The target is a DUF4288 domain-containing protein from Gammaproteobacteria.

Target sequence: MSNLMAVLLNGIAQLEYDRHDDLPIFHVAYLRKMDKKMDGGITLGDEKIDNPDKDQRAKFVAATLYAAMKDDNLSLSQACTTWLAENLPELKQVKFNDTEGEVEIDLVFDEDYIKQQTVNFPGIDLNK

Starting nanobody binder, numbered sequentially along the chain: EVQLVESGGGLVQAGGSLRLSCVASGITLGNNPNAWYRQPPGNERDWVATIKGRVKTWADSVKGRFTVSRDNAKNTLYLQMNSLEPEDTATYYCWDGRYDIWGQGTLVTVSS

Modelled complex:
Amino acid sequence: MSNLMAVLLNGIAQLEYDRHDDLPIFHVAYLRKMDKKMDGGITLGDEKIDNPDKDQRAKFVAATLYAAMKDDNLSLSQACTTWLAENLPELKQVKFNDTEGEVEIDLVFDEDYIKQQTVNFPGIDLNK
Amino acid sequence: EVQLVESGGGLVQAGGSLRLSCVASGITLGNNPNAWYRQPPGNERDWVATIKGRVKTWADSVKGRFTVSRDNAKNTLYLQMNSLEPEDTATYYCWDGRYDIWGQGTLVTVSS
């Protein structure tokens, strides 16, 4: 069963997560560290939430992923992607759409990510 | 005695495909972050693609064309390169992020 999850920025895939691959022990341990940090509370927007539930954690991790991607923090991006994919096993796409400093985050559970077919453009010569 | 050995480079026409291999010895790739980098002639070494756990990432310049993968049974990292362009001409290097070791490189030349 191929269960690719993808993270998209303005319709363009940035990260892929393949649930068929091995999940290393180090990555499992890091997920527990992330949850332990969130046990101490999180901030969503301007609101402090002392005992976040899974849905609130997912929103926080998705926002953290967006910021990590914009900062080119690959390690944090990979950790956040792993957390979302493992804690939300039916999650298929994480879509970020940003415009002028505002971002919309869409967690998609009902539509599979389809990896685009790689196409070779036979040499289209517009000057012939 | 620890080494990464790249292979699979060569000359290919634009639009063609190549698969690069990187065989590790003296270490186990397993859980390590692994990546491909490339150095175009006369330029700095640029990141191409990374595999860490179940997560794969790639540089914008190779999006949709290159796929990184790993076969732990063979202790080998792969880079599948499709729809090659002349700008992809470079020496390609394998990297293991746990031990910060590099291979010797394999040259890929893409002709028009």

Every structure and outcome here comes from prediction, and none was measured in an assay.

## Variant 1: position 57

For this binder, T to S at position 57 was predicted to hinder binding. In the starting sequence, which served as the working design, this CDR2 threonine rested against target L15. Serine keeps the hydroxyl but lacks the methyl group, and the variant could not be placed reliably on the target. That small nonpolar surface may have mattered beside leucine.

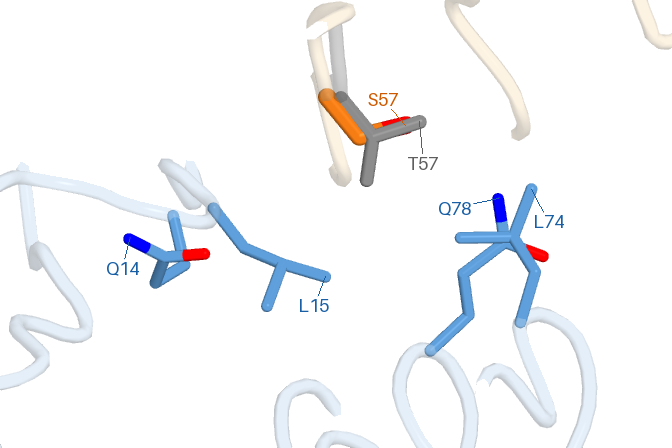
T to S at binder position 57 near target L15, L74 and Q78, with the old side chain gray, the new one orange and target residues blue. Dashes in these pictures mark polar contacts in a single prediction; the discussion ignores those that don't recur across predictions.

## Variant 2: position 57

Once T was changed to I at position 57, the predicted interaction was undermined. Isoleucine offers target L15 more hydrocarbon, yet no dependable complex emerged. Since serine also fared worse, the site may need threonine's particular combination of size, branching and polarity.

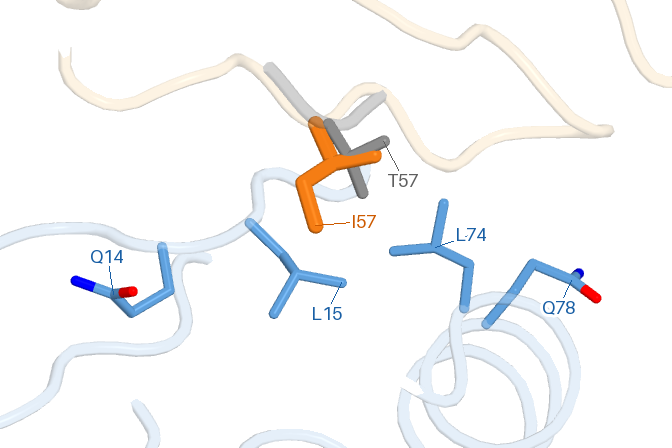
T to I at binder position 57, with target Q14, L15, L74 and Q78.

## Variant 3: position 54

The variant with R to K at position 54 was predicted to bind less tightly than the working design. In CDR2, R54 lay along target Y17, D18, R19 and D21 through L23. Its backbone paired with that of D18, and it also hydrogen-bonded to the backbone of R19 and D21 and formed a salt bridge with helical E86.

Lysine left the binding arrangement uncertain despite keeping the charge. Arginine's flat guanidinium group, which can donate hydrogen bonds in several directions, was probably important.

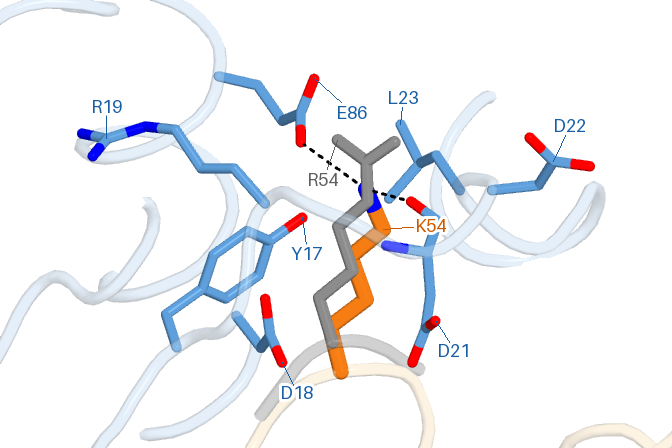
R to K at binder position 54, with target Y17, D18, R19, D21 and E86.

## Variant 4: position 56

For K to V at position 56, the computed verdict was unfavorable. K56, in CDR2, had made a backbone-to-backbone hydrogen bond with E16 on a target strand. Valine could in principle keep that bond, but no trustworthy placement was found. A branched, hydrophobic side chain may suit these acidic surroundings poorly.

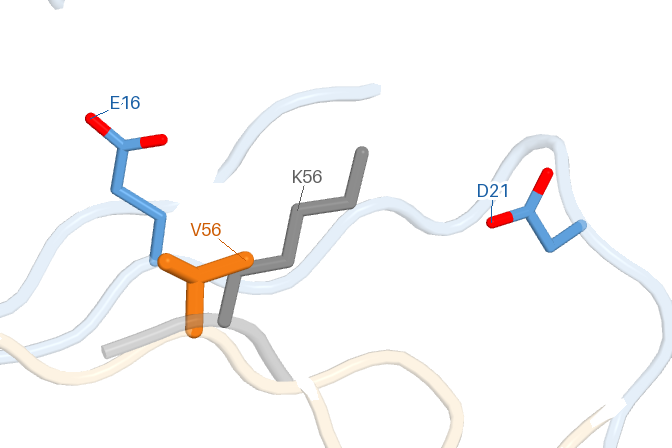
K to V at binder position 56, with target E16 and D21.

## Variant 5: positions 31, 52 and 54

With N to I at position 31, K to P at position 52 and R to Y at position 54, binding was expected to decrease. N31 in CDR1 had touched target P24, while K52 in CDR2 had leaned on H27 and Q78 and hydrogen-bonded to S75. The mutations altered these side chains along with the well-connected R54. No convincing complex remained, and the loss could not be assigned to any one of them.

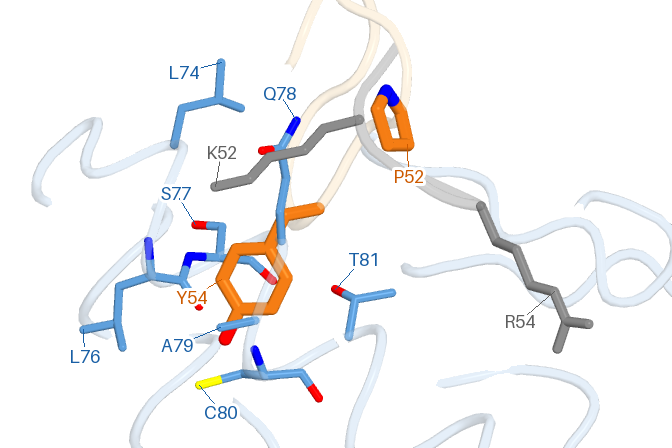
R to Y at binder position 54 and K to P at position 52, overlaid on the earlier pose, with target L74, Q78 and T81.

## Variant 6: position 54

On its own, R to Y at position 54 was predicted to hinder binding. Tyrosine is large and can hydrogen-bond, but it has no positive charge for target E86, and the model found no reliable fit. This mutation was therefore enough to produce the kind of loss seen in variant 5.

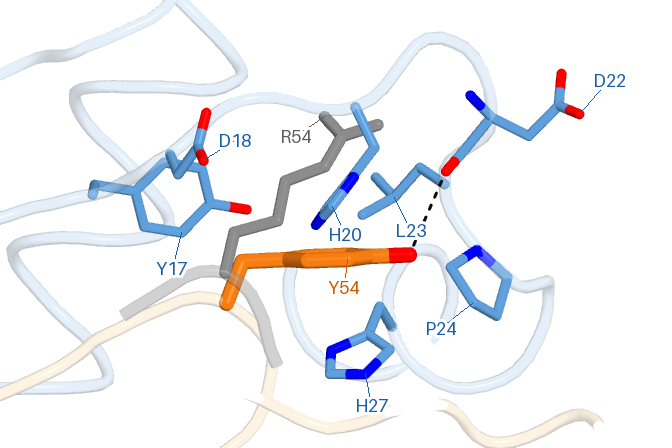
R to Y at binder position 54, with target Y17, D18, D22, L23 and H27.

## Variant 7: position 54

Once R became P at position 54, the modelled interaction was weakened. Proline lacks both arginine's reach and a backbone NH, and it restricts the shape of a loop. Any of these could have disturbed the bonds to target D18, R19 and D21, and the binder's placement became doubtful.

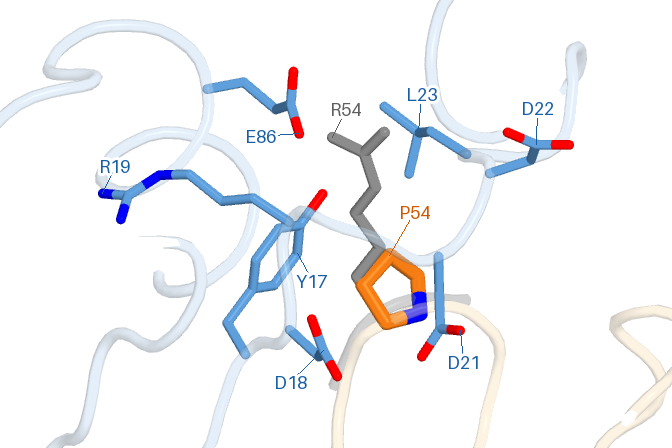
R to P at binder position 54, with target D18, R19, D21 and E86.

## Variant 8: position 55

The variant with V to A at position 55 was predicted to bind less tightly. V55, in CDR2, had nestled between L15 and Y17 of the target strand and the side chains of Q78 and T81. Alanine gave no credible complex, perhaps because a lone methyl group underfilled that space.

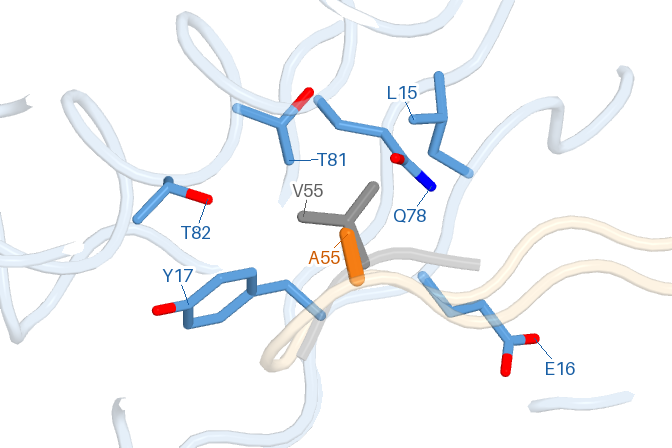
V to A at binder position 55, with target L15, Y17, Q78 and T81.

## Variant 9: position 50

For T to R at position 50, the predicted effect was unfavorable. This CDR2 threonine had only grazed target Q78, yet with arginine the binder had no well-defined position. So faint a contact explained little, although the long, charged side chain may have crowded the interface.

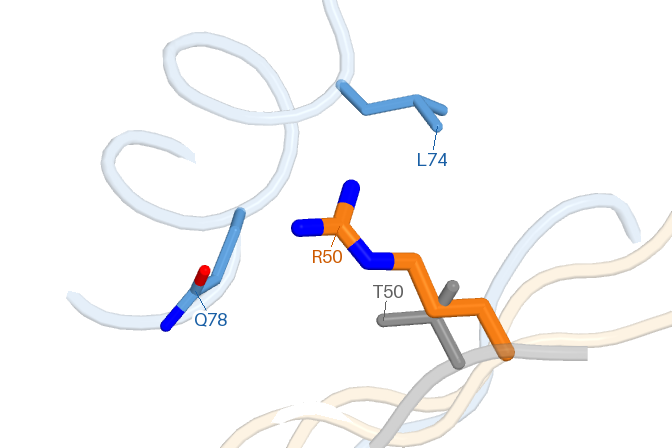
T to R at binder position 50, with target L74 and Q78.

## Variant 10: positions 56, 58 and 97

With K to G at position 56, W to F at position 58 and G to S at position 97, binding was expected to fall. W58 in CDR2 had covered the target strand from A13 to E16, whereas G97 in CDR3 had no lasting contact. The complex could not be modelled with confidence. Glycine might have loosened the backbone that paired with target E16, but the mutations' effects were inseparable.

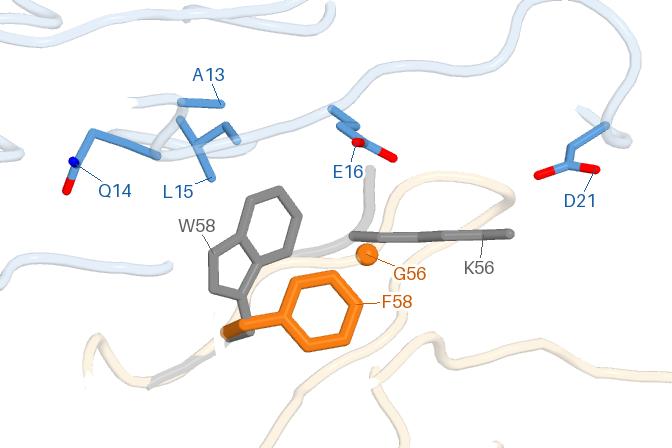
W to F at binder position 58 and K to G at position 56, overlaid on the earlier pose, with target A13 through E16 and D21.

## Variant 11: positions 50, 54 and 57

Together, T to S at position 50, R to G at position 54 and T to N at position 57 were predicted to hinder binding. They altered the binder's contacts with target Q78, the Y17 to L23 stretch and L15, respectively, and left no secure arrangement. Losing the arginine was a plausible cause, though position 57 had also been sensitive.

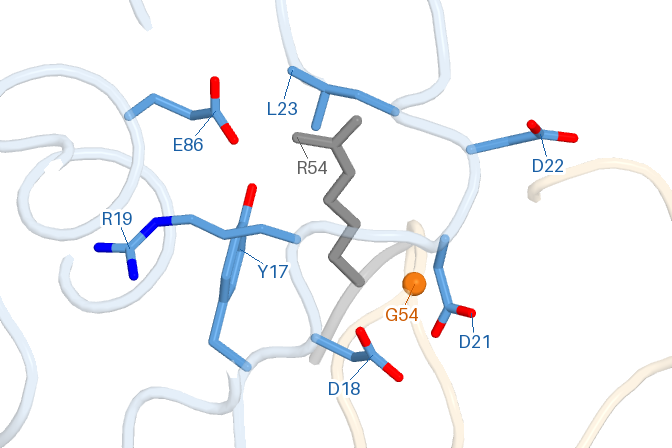
R to G at binder position 54, overlaid on the earlier pose, with target Y17, D18, R19, D21 and E86.

## Variant 12: position 54

Once R was replaced by Q at position 54, the predicted interaction was undermined. Glutamine can donate hydrogen bonds, but it is shorter and neutral, and it yielded no dependable fit. Together with the lysine result, this suggested that the target loop and E86 required arginine's shape and charge in combination.

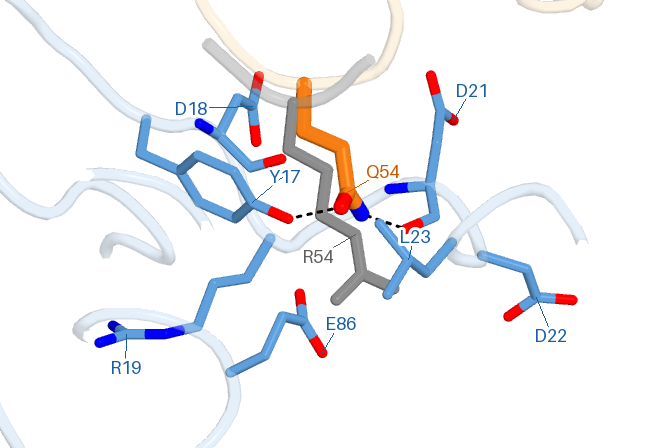
R to Q at binder position 54, with target D18, R19, D21 and E86.

## Variant 13: position 56

The variant with K to R at position 56 was predicted to bind about as tightly as the working design. R56 kept the backbone bond to target E16, touched D18 and formed salt bridges with D18 and D21, while binder V55 lost contact with target T81. Salt bridges near a surface often add little, because they compete with water. The mutation was not kept.

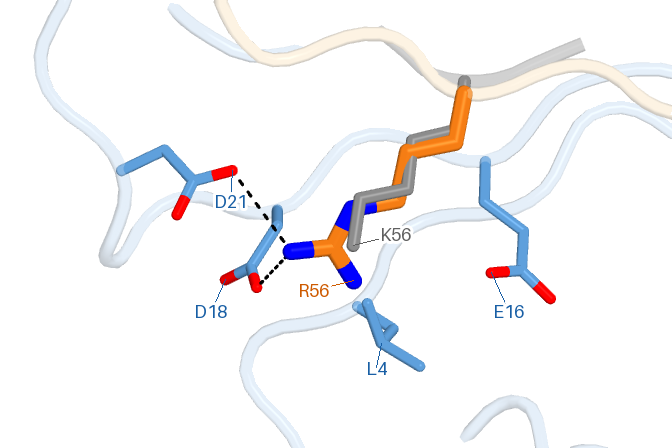
K to R at binder position 56, with target E16, D18 and D21.

## Variant 14: position 52

For K to D at position 52, the computed verdict was strongly favorable. Lysine's packing against target H27 and Q78 and its bond to S75 gave way to a hydrogen bond between aspartate and H27. Binder V55 also lost contact with target T81.

A short carboxylate may be a better partner for histidine than a long, positive side chain, although the contacts alone did not account for so large a gain. This variant became the working design.

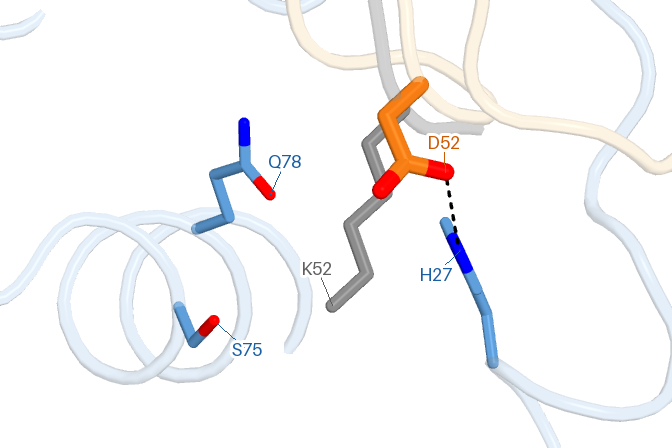
K to D at binder position 52, with target H27, S75 and Q78.

## Variant 15: position 34

With N to L at position 34, binding was expected to stay roughly level with the new working design. Neither side chain at this CDR1 position held a steady contact with the target. Elsewhere, binder N31 settled against target P24 and framework K63 against Q14, while W58 lost A13. These shifts brought no clear advantage, and N34 stayed.

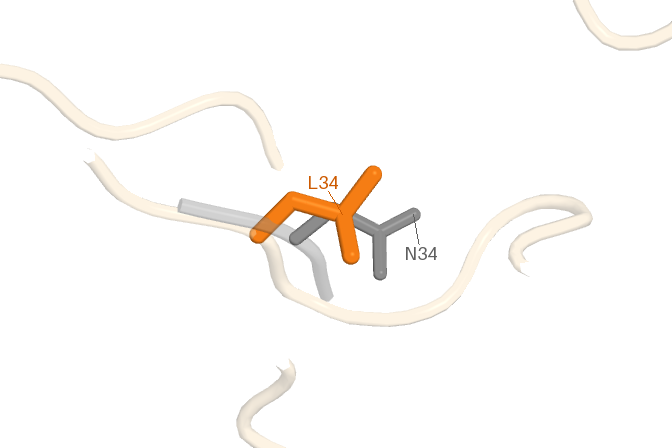
N to L at binder position 34, with no target residue near enough to show.

## Variant 16: positions 31, 56 and 58

In combination, N to T at position 31, K to S at position 56 and W to F at position 58 were predicted to help binding. T31 packed against target D22 and P24, where asparagine had only brushed P24. S56 kept the backbone bond to E16 but gave up the salt bridges to D18 and D21 that K56 made in the working design. F58 touched only E16, where tryptophan had spanned A13 to E16.

The binder also shifted on the target. In its framework, K63 left target I12 to pack against and hydrogen-bond with Q14, and T67 gained a hydrogen bond to E16. Binder V55 lost contact with L15. The smaller side chains may have allowed a better seating, but none could be credited individually. All were carried into the working design.

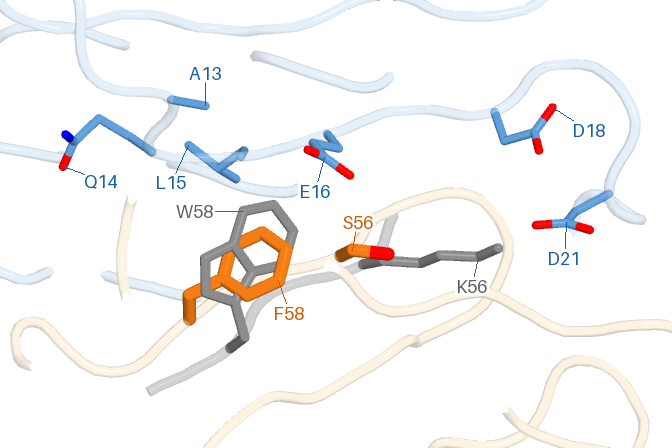
W to F at binder position 58 and K to S at position 56, with target A13 through E16, D18 and D21.

## Variant 17: position 33

Once P was changed to V at position 33, the predicted interaction was essentially preserved. Neither residue made a persistent target contact, and CDR1 apparently tolerated losing proline's rigidity. The working design kept P33.

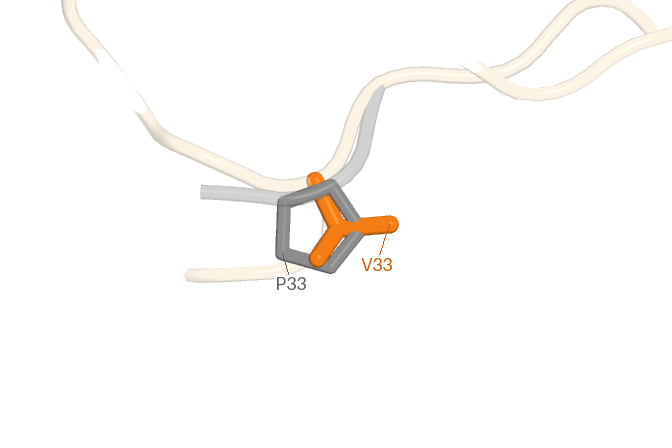
P to V at binder position 33, with no target residue close enough to draw.

## Variant 18: positions 28, 33 and 98

The variant with T to I at position 28, P to V at position 33 and R to K at position 98 was predicted to bind about as tightly as the working design. These CDR1 and CDR3 positions had no steady contact with the target before or after, which probably explained the small effect. None of the mutations was retained.

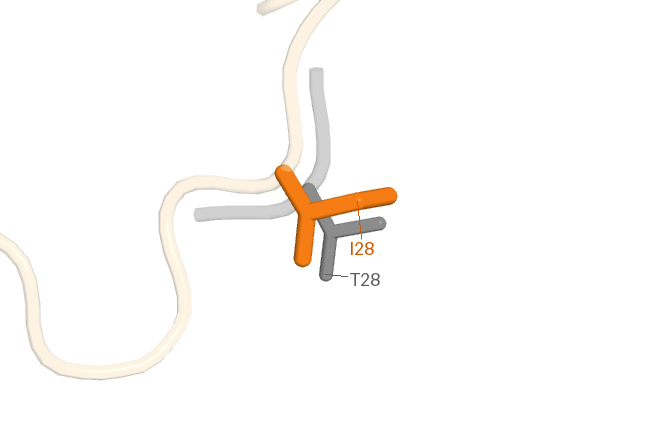
T to I at binder position 28, with no target residue nearby to show.

## The resulting design

The best design was variant 16, carrying T31, D52, S56 and F58. Its interface was confidently modelled, and its predicted binding was far better than that of the starting nanobody.

Final sequence: EVQLVESGGGLVQAGGSLRLSCVASGITLGTNPNAWYRQPPGNERDWVATIDGRVSTFADSVKGRFTVSRDNAKNTLYLQMNSLEPEDTATYYCWDGRYDIWGQGTLVTVSS

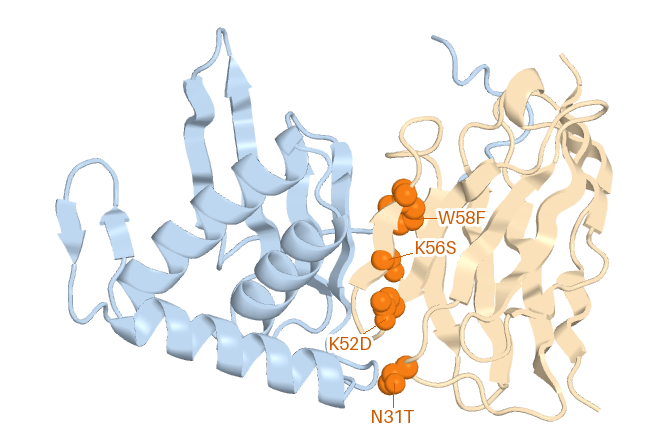
The whole final complex, with the target pale blue, the binder pale orange and side chains that differ from the start shown as orange spheres.

The predictions favored a binder whose CDR2 lay along the target strand, with backbone bonds from position 54 to D18 and from position 56 to E16. Position 54 needed arginine to reach the target loop and E86. V55 supplied nonpolar bulk against target Y17 and Q78, and T57 fitted against L15, L74 and Q78. Position 56 accepted the polar side chains K, R and, alongside T31 and F58, S, so its salt bridges appeared dispensable.

Aspartate in place of lysine at position 52 gave the largest predicted gain, although its bond to target H27 was not among the final model's main contacts. Around the edges, binder T31 met target D22 and P24, and F58 met E16. In the framework, K63 bonded to target Q14, T67 bonded to E16 and touched K115, and N82 bonded to the backbone of Q116.

The predictions argued against replacing R54 or T57, shrinking V55, and placing valine at position 56 or arginine at position 50. The mutations at positions 28, 33, 34 and 98, which had no steady target contact, offered no clear predicted benefit.